# Reading a minibinder's interface with a Bacillus DUF2187 protein

The starting design is an 88-residue minibinder that lays its first strand alongside a strand of its target, a DUF2187 domain-containing protein from Bacillus. Nothing here is measured experimentally: all structures and binding effects are computational predictions.

Target sequence: MKYSMFKIISYARDLQIGEPIFIDDDKGGKHGIVREIVSVKWADCDRVEIRGIATLITKEEYKKELEKMYNEKN

Starting design: NVTESVEFDEEEILKKYPSEINKILEKVYKERDKSNRIVVPLKDKKDLSKKARQQIAFVLIRQLSDFAKKKKITINFELSDDDTLILQ

Folding the sequences together gives this model.
Amino acid sequence: MKYSMFKIISYARDLQIGEPIFIDDDKGGKHGIVREIVSVKWADCDRVEIRGIATLITKEEYKKELEKMYNEKN
Amino acid sequence: NVTESVEFDEEEILKKYPSEINKILEKVYKERDKSNRIVVPLKDKKDLSKKARQQIAFVLIRQLSDFAKKKKITINFELSDDDTLILQ
């Protein structure tokens, strides 16, 4: 199974296990489901650095997971 | 904003470095009830490239996270820039 170790700097949001995540790069992006939160560190001011692992999924799977998450909040 | 992203295949890495990964896992399993903090200094593995040390660290985190979930315990990880993996 393929994974991505990612590092993200975020302003106001804690990332949660099971959450769909888009891992952007200059050549397009990768789609994942957060599997582990490895570390959370203070970056600066109001930003945190989050290091984690995501399971890589297809774009279609990602869209389904986003729709599922939206429906659960309703 | 993603500042770093590295893909890895857990099964491929387990096939490449089975002895090293299993040796470290056995050490962690033996020591975890005796210590609140376990340090794995992968930088001391002279025969391993930087990429290989990172790949091993990623798989260790995956394996130990699954172990922690099965045992219903919490393991906090830290992976330093010098390839030291810390478990607490």

Backbone hydrogen bonds join the binder's first strand to target Tyr3, Met5, Lys7 and Ile9, while binder Glu4 and Glu7 pair with nearby positive charges. The binder's third helix lies across a surface that mixes the target's hydrophobic Tyr3, Met5, Val38 and Ile53 with its charged Arg35 and Glu36. The binder's third strand reaches target Arg51. Each design below is made from, and compared with, the best so far, called the current lead.

## The paired strand and the neighboring helix

For the N1S design, the predicted strength of binding holds steady, and the starting design remains the lead. Asn1, at the binder's tip, forms a backbone hydrogen bond with target Ile9, and serine keeps it. Such a bond needs no particular side chain, which probably explains the tolerance.

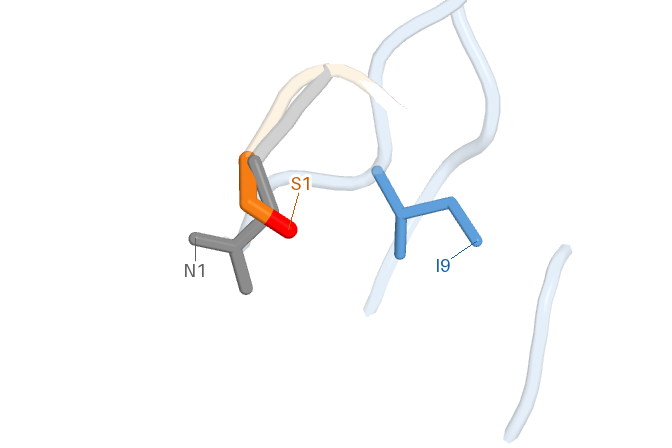
N1S beside target Ile9, with the old side chain in gray, the new one in orange and target residues in blue. Each close-up shows one of several predicted models, with close polar atoms joined by dashes; the text follows the consensus of the predictions, so the two can differ.

F8L/E11R against the current lead gives the lead a large predicted advantage. Binder Phe8 normally rests against target Tyr3, Met5 and Ile53, and Glu11, in the first helix, hydrogen-bonds to the backbone of target Met1. The new design cannot be placed reliably on the target, so its contacts cannot be read. Losing the ring, reversing the charge, or both could be responsible.

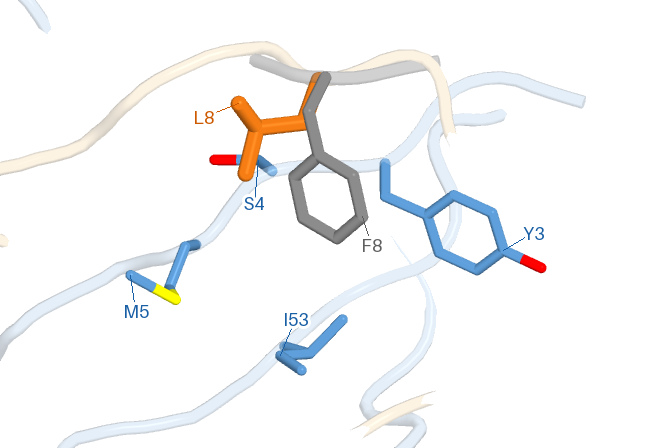
F8L with target Tyr3, Ser4, Met5 and Ile53.

In this binder, R62L boosts predicted binding, and the design becomes the current lead. Arg62, on the third helix, has a hydrogen bond to target Tyr3 and a salt bridge to target Glu36, but also sits near the positive target Arg35. Leucine gives up those polar bonds, keeps the contact with target Tyr3 and Ile53, and now nestles against Arg35. Hydrophobic packing free of charge repulsion appears to be worth more here than the lost bonds.

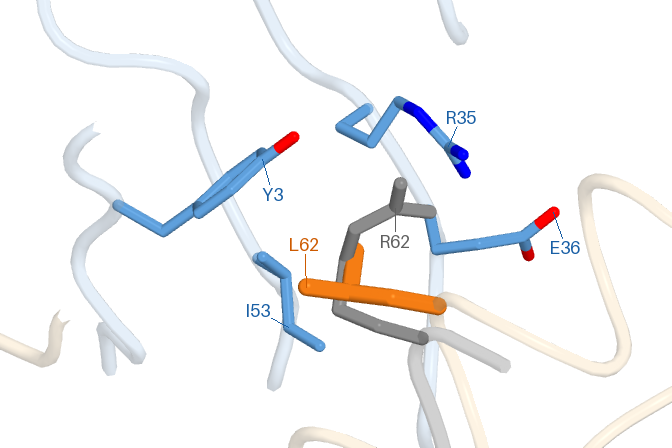
R62L among target Tyr3, Arg35, Glu36 and Ile53.

With F8I/K69W in place, predicted binding is far weaker than for the current lead. Isoleucine keeps binder position 8's backbone bond and side-chain contact with target Tyr3, but loses target Ser4 and Ile53. On the third helix, Trp69 removes a lysine from the vicinity of target Arg35 yet finds no lasting partner. The smaller side chain at position 8 is a suspect, though the two changes cannot be separated.

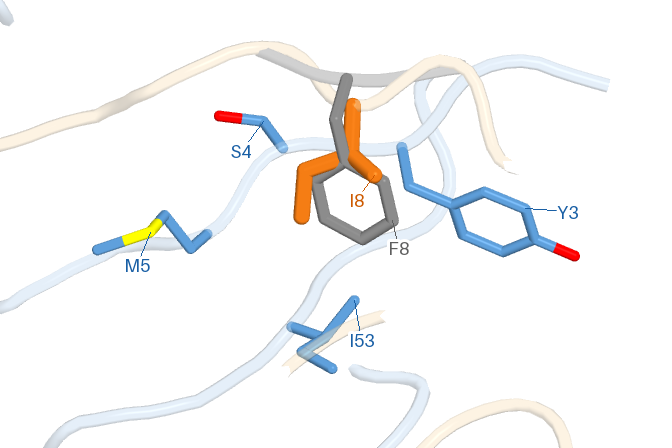
F8I with target Tyr3, Ser4, Met5 and Ile53.

With V6K in place, the binder is expected to match the current lead, which stays. Valine and lysine make the same backbone hydrogen bond to target Met5. As at position 1, the main chain seems to do the work.

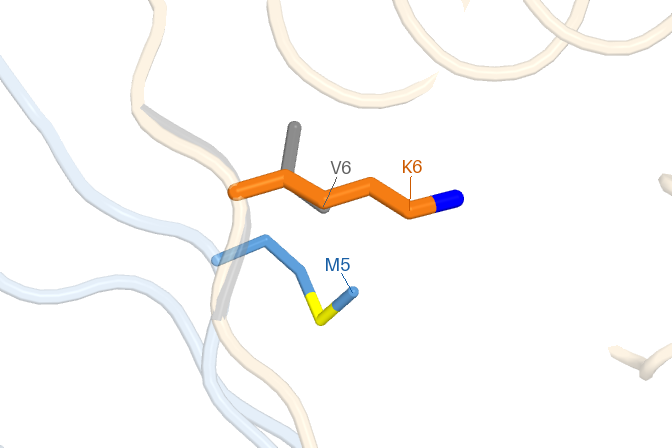
V6K beside target Met5.

For the D9F design, the predicted strength of binding falls. Binder Asp9, at the end of the first strand, only grazes target Met1 and Lys2. Phenylalanine makes no consistent contact, and the binder settles into a different pose. A residue with little direct contact may still influence docking, though the contacts do not show how.

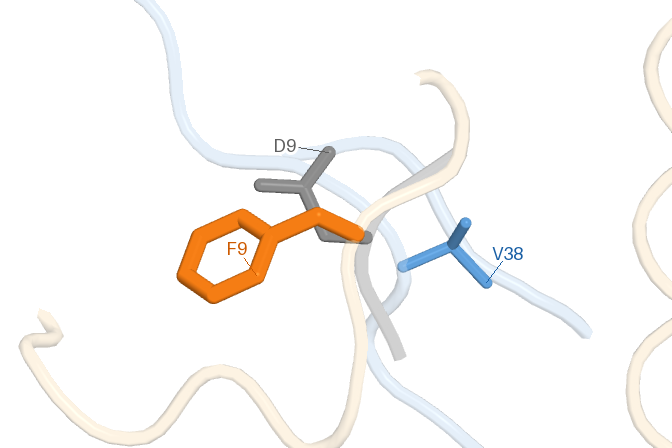
D9F with target Val38, the old binder laid onto the new pose.

## The third strand and the surface around target Glu36

F77R against the current lead gives the lead the predicted advantage. Binder Phe77, on the third strand, leans against target Glu36, and arginine turns that contact into a salt bridge. The pairing looks attractive, but a charged group pays to shed its water, and this position may be better served by a nonpolar side chain.

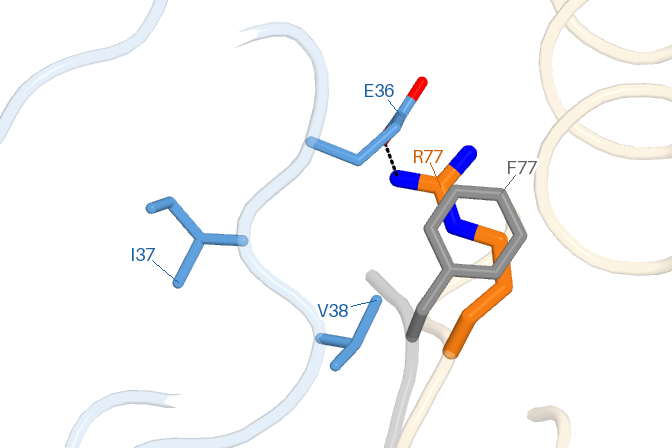
F77R near target Glu36, Ile37 and Val38.

In this binder, F77L/L79A leaves predicted binding about the same and is not carried forward. Position 77 loses its contact with target Glu36, and position 79 its backbone hydrogen bond to target Arg51. Elsewhere, binder Lys69 pairs with Glu36, binder Asp83 replaces Asp81 as the partner of Arg51, and binder Leu85 meets target Val38. These substitute contacts may offset the losses.

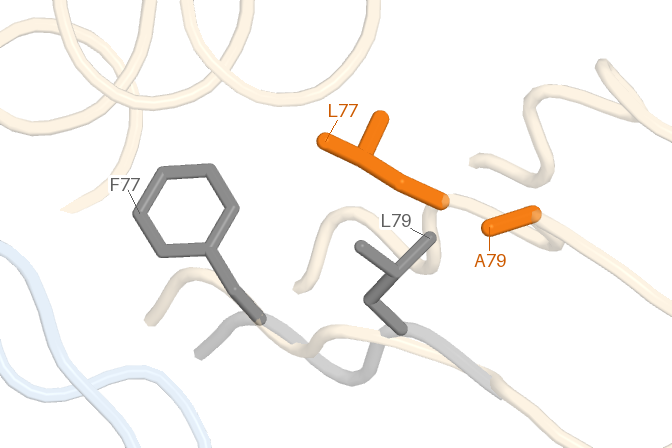
F77L/L79A, the old binder laid onto the new pose, with no target residue close enough to draw.

With S65E in place, predicted binding is weaker than for the current lead. Ser65, on the binder's third helix, touches and hydrogen-bonds to target Glu36. Glutamate gains a salt bridge to target Arg35 but brings its negative charge close to Glu36, which also loses contact with binder Ile61 and Phe77. Where opposite charges sit side by side on a target, attracting one can mean repelling the other, which is the likely cost here.

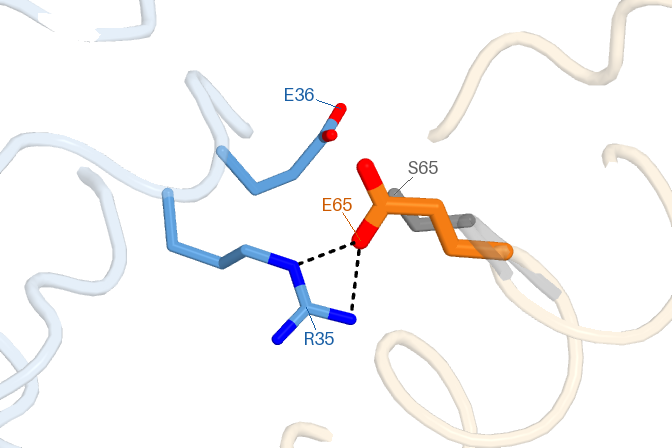
S65E beside target Arg35 and Glu36.

With I61L in place, the binder is predicted to underperform the current lead. Ile61, a turn earlier on the same helix, touches target Glu36, Val38 and Ile53. Leucine keeps the hydrophobic partners but loses Glu36. The two side chains are the same size and branch at different points, so shape probably matters at this spot.

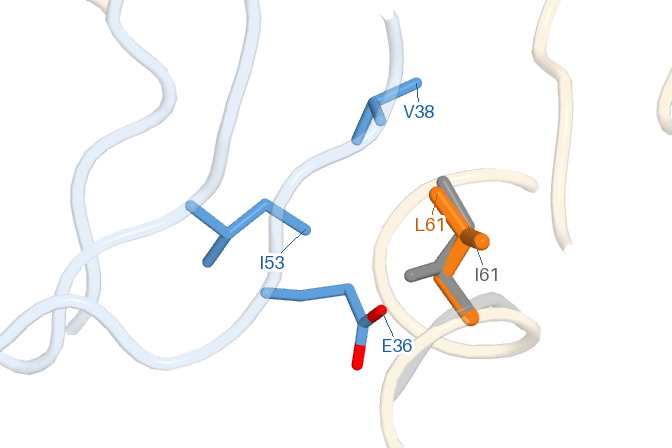
I61L with target Glu36, Val38 and Ile53.

For the S80D design, the predicted strength of binding is essentially unchanged, so the lead stays. Serine and aspartate at this third-strand position both merely brush target Arg51. No salt bridge forms: being near an opposite charge does not guarantee a pairing.

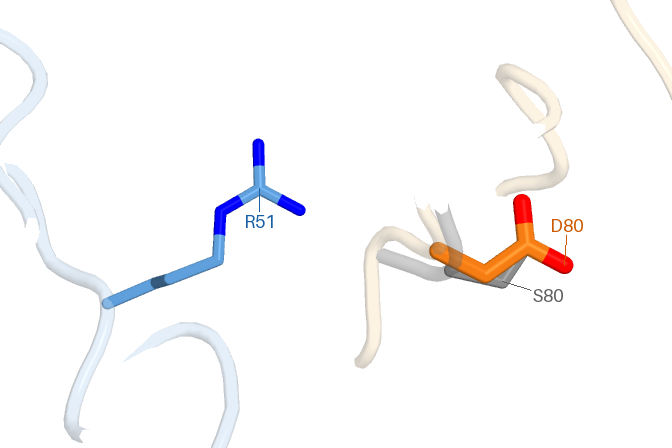
S80D near target Arg51.

## Strand and helix along the target's sheet

S5K against the current lead gives the lead the predicted advantage. Ser5, in the binder's first strand, hydrogen-bonds to target Asp25, whereas lysine only skims target Met5 and Asp24. The binder's tip also loosens, as Asn1 and Thr3 lose their hydrogen bonds to target Ile9 and Lys7. Despite the acidic neighbors, a short polar side chain seems to fit better than a long positive one.

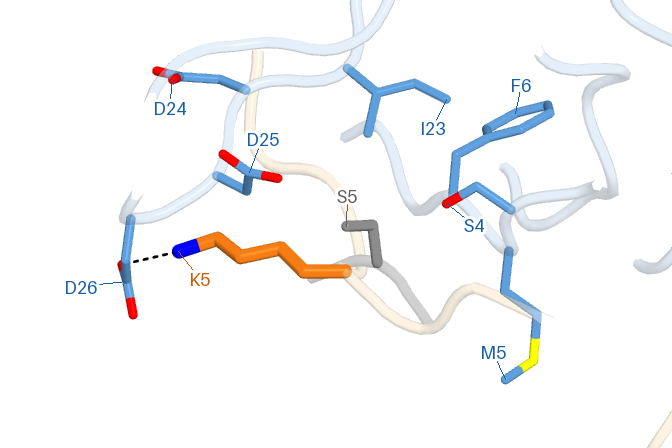
S5K among target Ser4, Met5, Phe6, Ile23, Asp24, Asp25 and Asp26.

In this binder, F8Q/D81Q sharply reduces predicted binding. The changes remove the Phe8 ring from target Tyr3, Ser4 and Ile53, along with the charge that lets binder Asp81, in a loop, pair with target Lys41 and Arg51. No trustworthy placement emerges. Every design replacing Phe8 fares much worse, which suggests that the ring matters, although each also carries a second change.

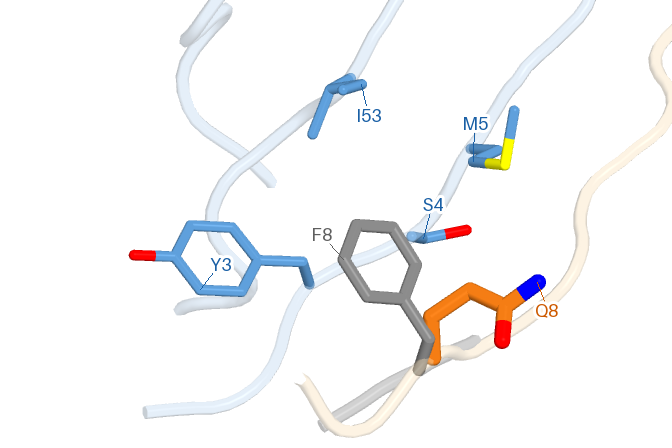
F8Q with target Tyr3, Ser4, Met5 and Ile53.

With S65F in place, predicted binding is stronger than for the current lead, and this design takes over, keeping R62L. Phenylalanine gives up serine's hydrogen bond to target Glu36 but lies against that residue and extends to target Val38. Unlike glutamate at this position, the ring adds contact without adding charge, a plausible reason for the gain.

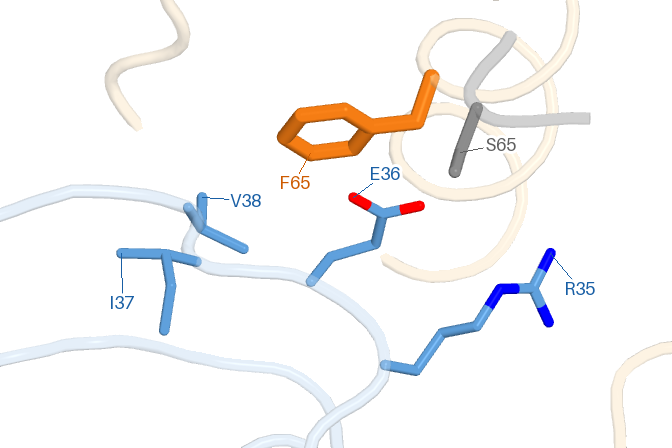
S65F with target Arg35, Glu36, Ile37 and Val38.

With V2I/F58G in place, the binder is predicted to outperform the current lead, and both changes are carried forward. Binder Val2 touches target Ile8, Ile23 and Asp24; isoleucine instead rests on target Ile9 and bonds to its backbone. On the third helix, Gly58 leaves only faint contact where phenylalanine covered target Met5. Binder Val6 now meets Met5, and binder Ile61 regains target Ile53, while Phe8 loses both. Removing bulk may let the surfaces resettle, but neither change can be credited alone.

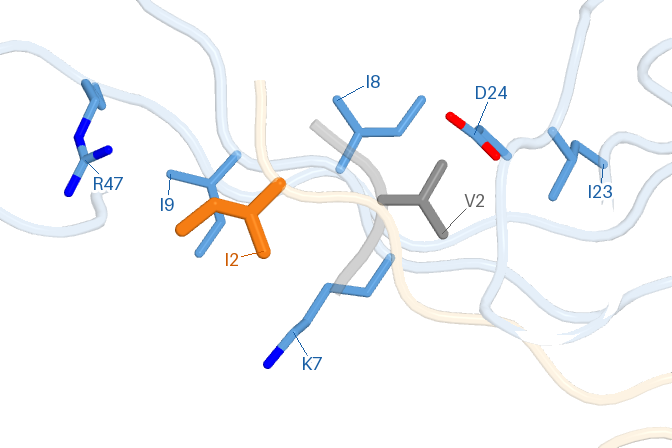
V2I with target Lys7, Ile8, Ile9, Ile23, Asp24 and Arg47.

For the T3V design, the predicted strength of binding stays level, and the change is not kept. Binder Thr3 has only slight contact in the lead, while valine bonds to the backbone of target Lys7 and lies against Lys7 and Ile9. However, binder Leu79 and Asp81 lose their polar bonds to target Arg51, which pairs with binder Glu4 instead. The gains and losses may cancel.

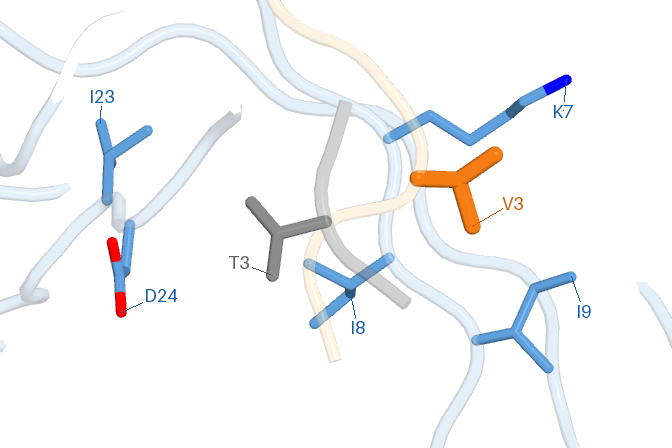
T3V with target Lys7, Ile8, Ile9, Ile23 and Asp24.

F77Y against the current lead gives the lead the predicted advantage. Binder Phe77 now sits against target Val38, as does tyrosine, but the salt bridge from binder Lys69 to target Glu36 and the contact of binder Val6 with target Met5 disappear. The local contacts do not explain the drop, though it fits the earlier hint that this position dislikes polar groups.

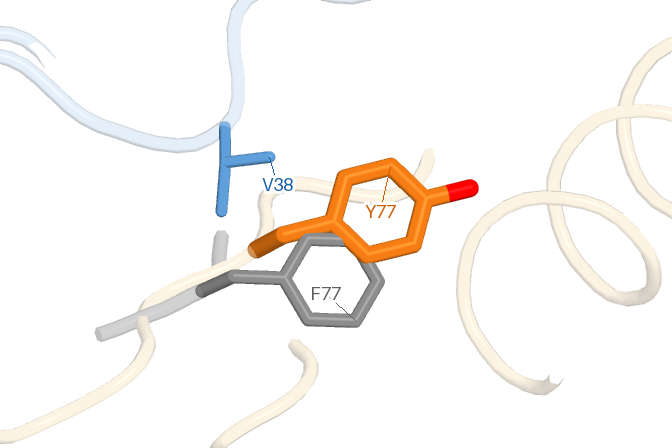
F77Y beside target Val38.

## What the target wants from a binder

The best design carries V2I/F58G/R62L/S65F. Its predicted binding is far stronger than the starting design's, and its interface is modelled with confidence.

Final design: NITESVEFDEEEILKKYPSEINKILEKVYKERDKSNRIVVPLKDKKDLSKKARQQIAGVLILQLFDFAKKKKITINFELSDDDTLILQ

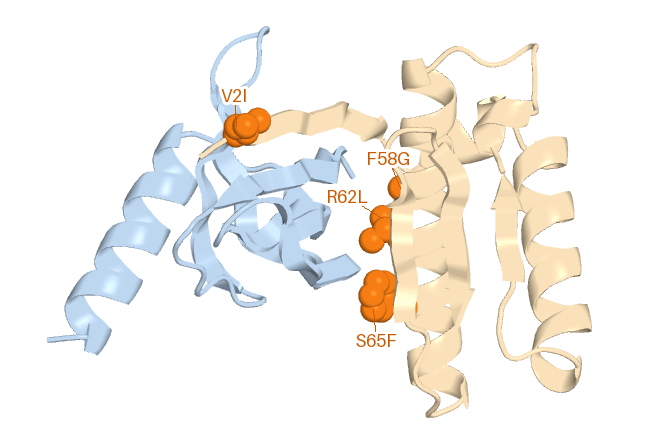
The whole final complex, with the target in pale blue, the binder in pale orange and side chains that differ from the start as orange spheres.

The predictions favor a binder strand whose positions 2, 4, 6 and 8 pair with the backbone of target Ile9, Lys7, Met5 and Tyr3. Along it, they favor a small polar residue at position 5, facing target Asp25, and probably an aromatic ring at position 8, against target Tyr3. Binder positions 1, 3, 6 and 80 tolerate the changes tried.

Over target Tyr3, Val38, Ile53 and the adjacent Arg35 and Glu36, the predictions favor nonpolar side chains: binder Ile61, Leu62 and Phe65, with Phe77 alongside. Glycine at position 58 is favored together with Ile2. Around this patch, the final model retains salt bridges from binder Glu4, Glu7, Asp66, Lys69 and Asp81 to target Lys7, Lys30, Arg35, Glu36 and Arg51, though none is tested alone.

The predictions argue against arginine at binder position 62, glutamate at 65, and arginine or tyrosine at 77, even where a salt bridge is on offer. They also disfavor lysine at position 5, phenylalanine at 9 and the seemingly mild swap to leucine at 61.